User: The target is an HTH marR-type domain-containing protein from Levilactobacillus.

Target sequence: MGMEFAFKNGIRGFSQRLHEVIDQLDDTDLGLLQVLLDIAVNPDQEITFKAIGEQLAVTPKELDHILMRLEHFGLITWQADPVQVAK

Starting minibinder: SSDFYARIRFEDEDEEIDIEFAKMLLKIVKEFQFVKRNSKDSDEVMQYLYQLIQEALAKLIEKIKAQ

Predicted complex (target, then binder):
Amino acid sequence: MGMEFAFKNGIRGFSQRLHEVIDQLDDTDLGLLQVLLDIAVNPDQEITFKAIGEQLAVTPKELDHILMRLEHFGLITWQADPVQVAK
Amino acid sequence: SSDFYARIRFEDEDEEIDIEFAKMLLKIVKEFQFVKRNSKDSDEVMQYLYQLIQEALAKLIEKIKAQ
């Protein structure tokens, strides 16, 4: 089972919204965005939620909160996606 | 159900172009974080770098809109 993230309204919507809010993002927000963008540009990369938290030096609860912040800012959406998980 | 993994999906079928733009956005976010970490309120050089990064993002948005 996996988690699938999408840039809200595609790359166009994401980029426009990022321009509007980037100065409001703190260091951990920017860190998570970098991880998500890195996953997008390296699609062969497999990374778990646990590994993301370890890379950012945050707990799972803190990671959840950062994800909710990015979603609240209108930058990302997410869902469980069992149909799109595998080959 | 034991392991959660993360994937990013793009909405359209032109994934190569979206990946190219994502690379540019990644660079911008990295540069912004670097400047933010090294900025002080009175550092004119760092404030100029903030402005350049914002201008680069605005130019990238115009390129994305043209697609």

Expert: All structures and binding effects discussed here are computed predictions, not laboratory measurements.

User: Binder K23 touches target V41, Q33 hydrogen-bonds to target D27 and Q34, and I61 rests on target S15, Q16 and H19. With K23->M + Q33->R + I61->L, would the complex be more or less stable?

Expert: Much less stable, by prediction, so the starting design remains the current lead. No reliable bound arrangement emerges, and no single substitution can be blamed.

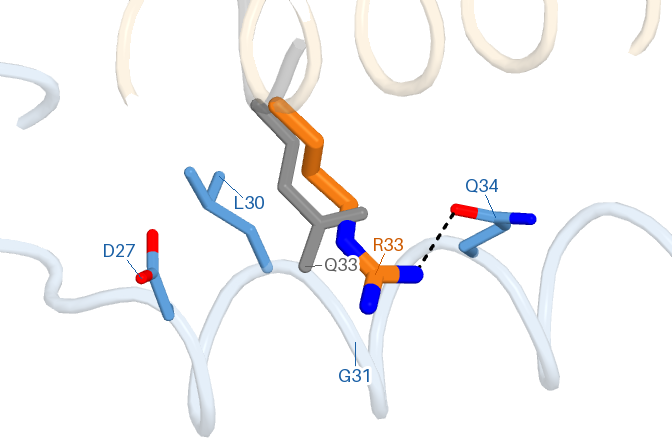
Q33->R near target D27, L30 and Q34, with the old side chain gray, the new one orange and target residues blue. These views use one predicted model apiece and draw its polar contacts as dashes; the description keeps to bonds found in a majority of the models.

User: Binder Y5 contacts target M3 and T48, L26 meets target Q34, L37 and D38, and I64 meets target I11 and R12. Is Y5->R + L26->A + I64->F a stronger or weaker binder than the current lead?

Expert: Far weaker, as modelled. The binder cannot be placed with confidence, leaving no contacts to explain why.

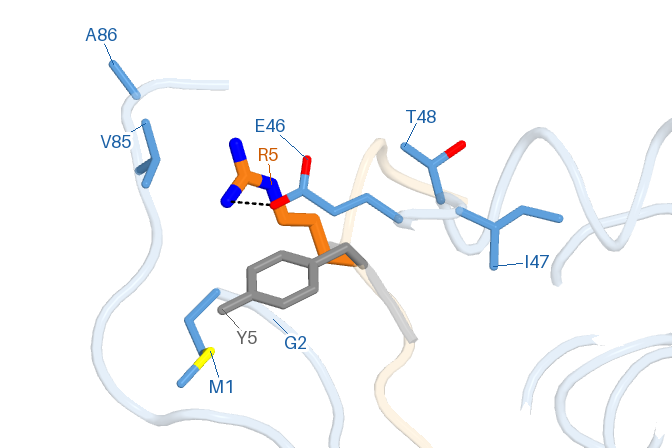
Y5->R near target E46, I47 and T48.

User: Binder R9, on the strand, forms a salt bridge with target E4. How's binding affected by R9->Q?

Expert: Negatively, in the prediction. Glutamine hydrogen-bonds to E4, and its backbone pairs with target F7 instead of F5. Losing the charge pair may matter in this design, though the cause is uncertain.

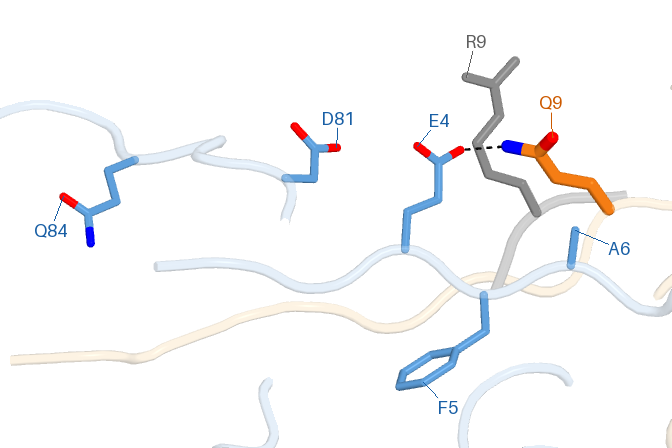
R9->Q near target E4, F5 and A6.

User: Binder strand residue A6 touches target F5 and shares a backbone hydrogen bond with target I47. Is A6->V likely to gain or lose affinity?

Expert: It is predicted to gain, and becomes the current lead. Valine keeps both contacts and also reaches target F49 and I52, probably filling a hydrophobic pocket that alanine leaves partly empty. Nearby, binder D3 gains hydrogen bonds to target T48, F49 and K50.

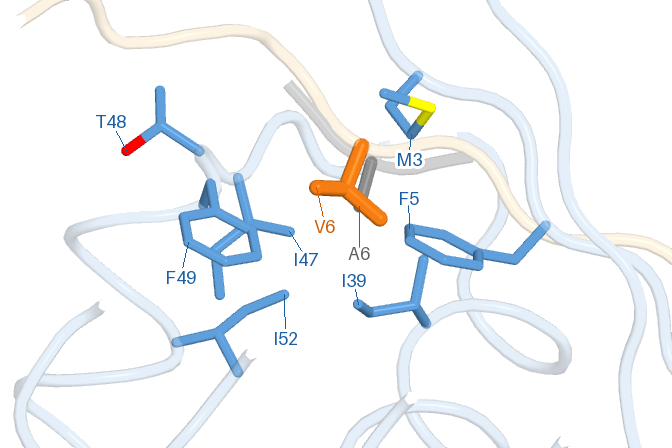
A6->V near target F5, I47, F49 and I52.

User: Binder K30, in the first helix, leans on target Q34. What does K30->Q do to affinity?

Expert: It leaves predicted affinity about the same and is not kept. Glutamine lies against Q34 too, suggesting that this contact needs no charge.

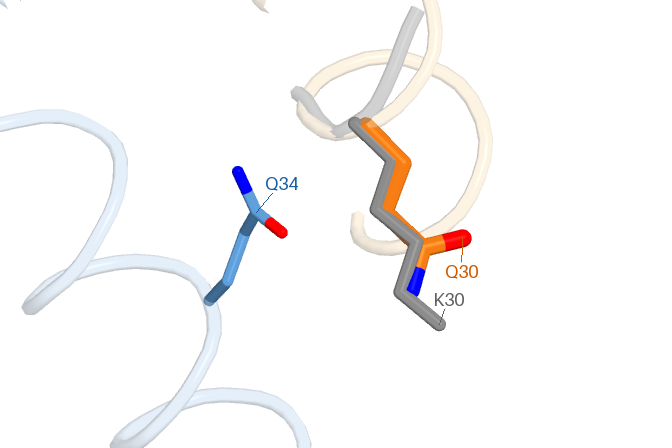
K30->Q beside target Q34.

User: Binder F4 touches target G2, M3 and F49, R7 pairs with the backbone of target M3 and F5, and L26 meets target Q34, L37 and D38. Would F4->A + R7->N + L26->A make the complex more or less stable?

Expert: More stable, as computed, so all three join V6 in the current lead. The backbone bonds survive, A4 still touches target M3, N7 adds a hydrogen bond to target E4, and A26 retains only target L37. Binder S2 gains a backbone bond to target K50, while D3 loses some bonds. Smaller side chains may let the binder settle more comfortably, but their contributions cannot be separated.

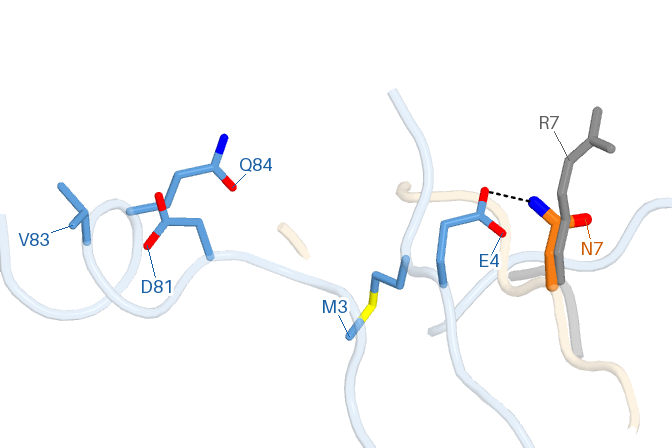
R7->N near target M3 and E4.

User: Binder Y50, in the second helix, hydrogen-bonds to target D23. Is Y50->R stronger or weaker than the current lead?

Expert: Much weaker in the prediction, despite a new salt bridge to D23. Binder K36 loses its hydrogen bonds to the backbone of target I22 and D23, so arginine may disturb a polar network worth more than the added charge pair.

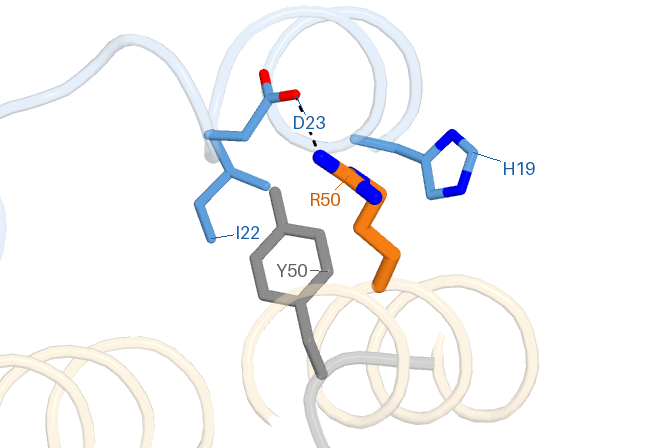
Y50->R near target H19, I22 and D23, with the old binder overlaid on the new pose.

User: Binder E13 has no lasting target contact, F32 lies against target I22 and L30, and Y50 bonds to target D23. How's binding affected by E13->L + F32->Y + Y50->R?

Expert: Predicted binding suffers. Y32 keeps the ring's contacts and adds a hydrogen bond to target D23, while neither L13 nor R50 steadily engages the target. The same binder K36 bonds vanish, which again hints at a cost of replacing Y50.

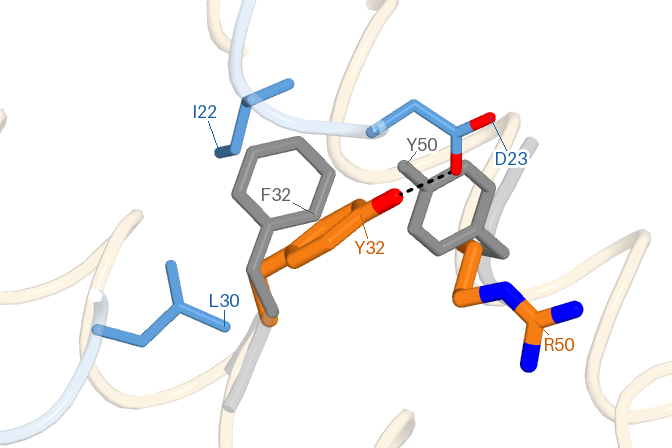
F32->Y + Y50->R near target I22, D23 and L30.

User: Binder I8 nestles among target F5, A6, F7, L36, I39 and A40. Assess whether I8->L is likely to gain or lose affinity.

Expert: A large loss is expected. Of those partners, leucine keeps only F5, F7 and A40. Isoleucine branches closer to the backbone, a shape that suits strands and apparently fits this pocket between the target's strand and helix.

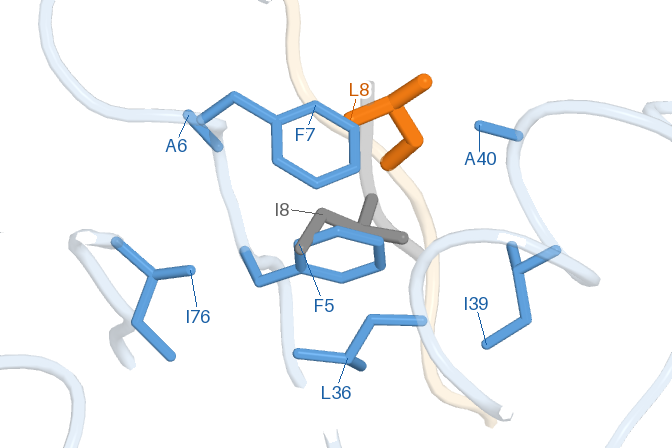
I8->L among target F5, F7, L36, I39 and A40.

User: Binder loop residue S2 touches target K50 and bonds to its backbone. What does S2->N do to affinity?

Expert: Little, by prediction, so serine stays. Asparagine shifts its packing to target P60 but keeps the backbone bond, which may be what counts here.

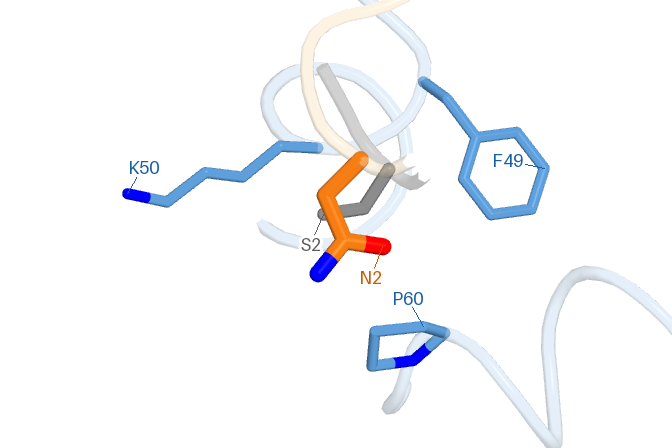
S2->N near target F49, K50 and P60.

User: Binder D3 now only grazes target T48 and K50. With D3->N, would the complex be more or less stable?

Expert: About equally stable, as modelled, and the current lead stands. Asparagine is just as peripheral, so the charge probably contributes little.

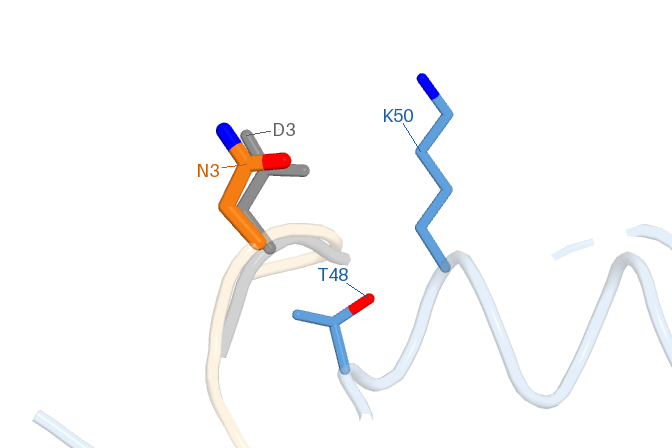
D3->N near target T48 and K50.

User: Binder A22 brushes target I11 and V41, V29 sits against target L30, Q34 and L37, and I61 rests on target S15, Q16 and H19. Is A22->I + V29->I + I61->L stronger or weaker than the current lead?

Expert: Far weaker, by prediction. Binder I22 presses on target L37 and V41, I29 trades target L37 for L18, and L61 keeps the same partners. Binder K23, L25 and K36 each lose a contact. Extra bulk on the first helix may shift it against the target, though no substitution is tested alone.

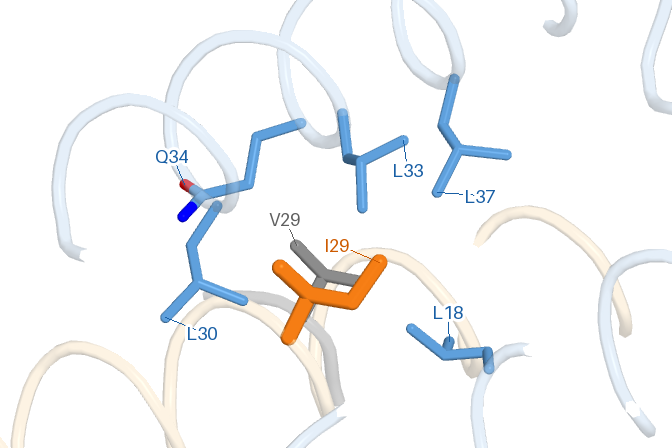
V29->I among target L18, L30, Q34 and L37.

User: Binder Y5 pairs with the backbone of target M3 and lies across target E46, I47 and T48. How's binding affected by Y5->R alone?

Expert: Hardly at all in the prediction, and tyrosine stays. Arginine keeps the backbone bond and forms a salt bridge with E46, perhaps offsetting the lost ring contacts.

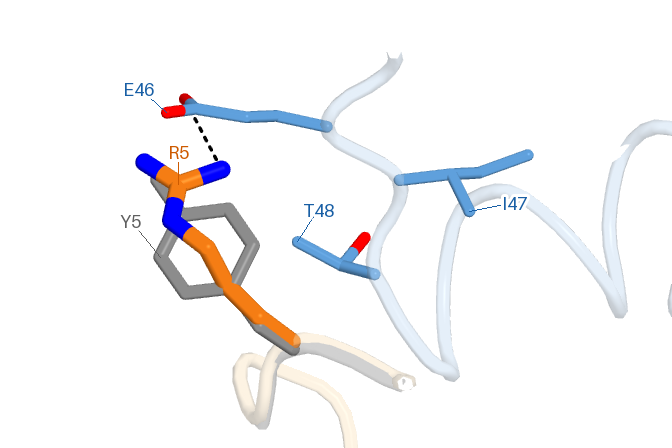
Y5->R near target E46, I47 and T48.

User: Binder N7 pairs with the backbone of target M3 and F5 and hydrogen-bonds to target E4. Is N7->T likely to gain or lose affinity?

Expert: Likely neither; computed affinity holds, and the current lead keeps asparagine. Threonine gives up the E4 contact but preserves both backbone bonds, suggesting that strand pairing matters more here than the side-chain bond.

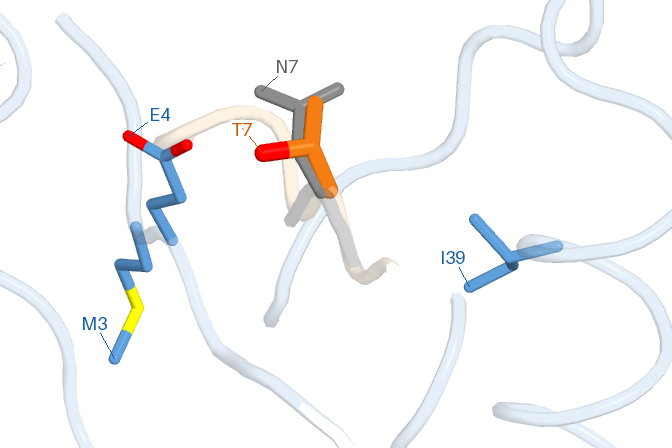
N7->T near target M3 and E4.

User: Binder E11 touches target A6 and bonds to the backbone of target F7 and N9. Binder L25 meets target I11, F14 and S15, and V29 meets target L30, Q34 and L37. What does E11->D + L25->I + V29->I do to affinity?

Expert: It sharply reduces predicted affinity. The shorter D11 loses those hydrogen bonds, I25 keeps only target F14, and I29 reaches target L18 and L33 while leaving L37. Binder K36 and Y50 also lose bonds around target D23. Both designs containing V29->I fare badly, so crowding there is plausible, but the accompanying substitutions could equally be responsible.

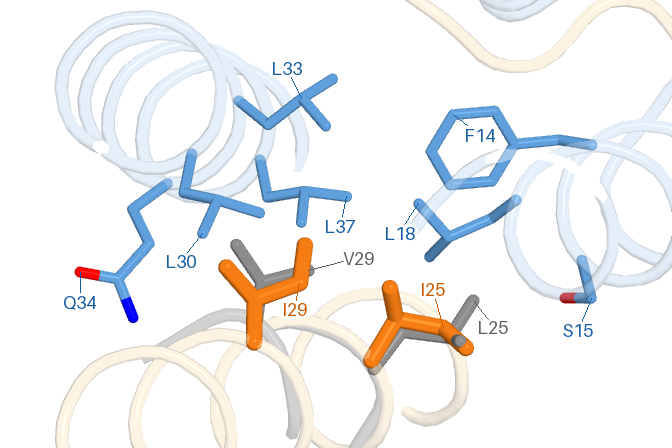
L25->I + V29->I near target F14, S15, L18, L30 and L33.

User: Binder F21, in the first helix, makes only glancing contact with target I11. Would F21->L make the complex more or less stable?

Expert: Much less stable, as modelled. Leucine skims I11 in the same way, so the target contacts do not explain the drop. The ring might instead support the binder's own fold.

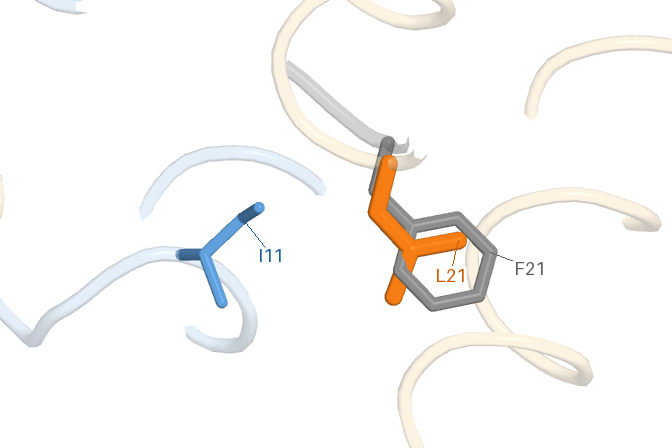
F21->L beside target I11.

User: In the current lead, binder R9 pairs with the backbone of target F5 and F7. Is R9->F a stronger or weaker binder?

Expert: Neither; it is predicted to be about on par and is not adopted. Phenylalanine keeps both backbone bonds and touches target A6 and Q79, while binder L25 loses target I11. R9 already lacks its original salt bridge to target E4 in the current lead, which may be why this replacement is tolerated when the earlier glutamine is not.

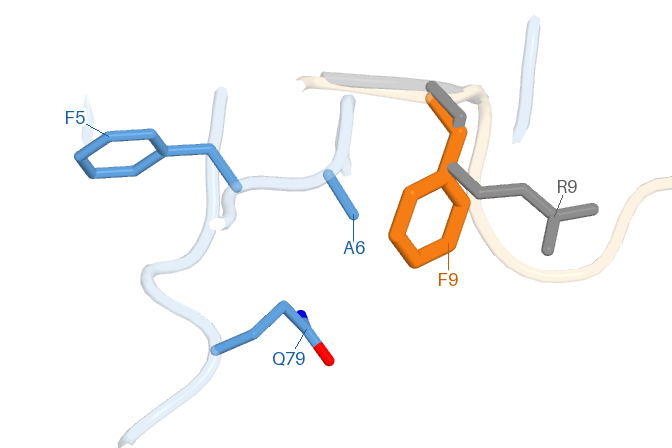
R9->F near target F5, A6 and Q79.

User: Which design comes out best overall?

Expert: The one carrying F4->A + A6->V + R7->N + L26->A. It is predicted to bind far better than the starting design, with a confidently modelled interface.

Final sequence: SSDAYVNIRFEDEDEEIDIEFAKMLAKIVKEFQFVKRNSKDSDEVMQYLYQLIQEALAKLIEKIKAQ

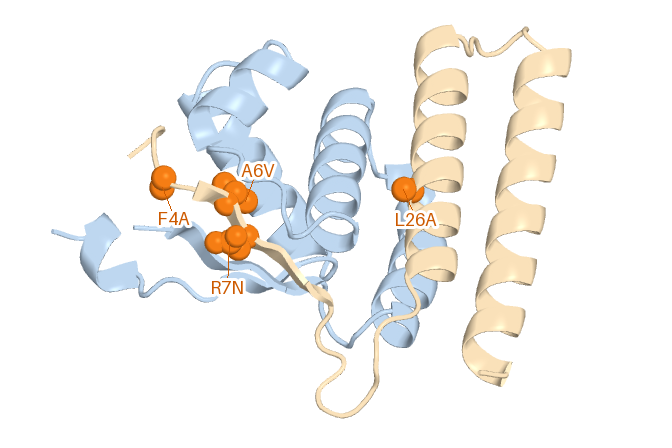
The whole final complex, with the target pale blue, the binder pale orange and the side chains of F4->A + A6->V + R7->N + L26->A as orange spheres.

User: What does this target want from a binder?

Expert: The predictions favor a binder strand that pairs with the backbone of target M3, F5 and F7, anchored by branched hydrophobic side chains: V6 against target F5, F49 and I52, and I8 against target F7, L36 and I39. Binder positions 2, 3, 5, 7 and 30 tolerate the alternatives tried singly, and alanines at 4 and 26 do well in combination with N7.

On the binder's helices, hydrophobic L25, V29, F32, L57, I61 and I64 cover the target's helical surface. Beside them, binder Q33 and R37 engage target D27, while binder K36, Y50 and Q54 hydrogen-bond around target D23.

The predictions disfavor leucine at binder positions 8 and 21, arginine at 50, and glutamine at 9 where it replaces a salt bridge. Less certainly, they also argue against added bulk at 22 and 29.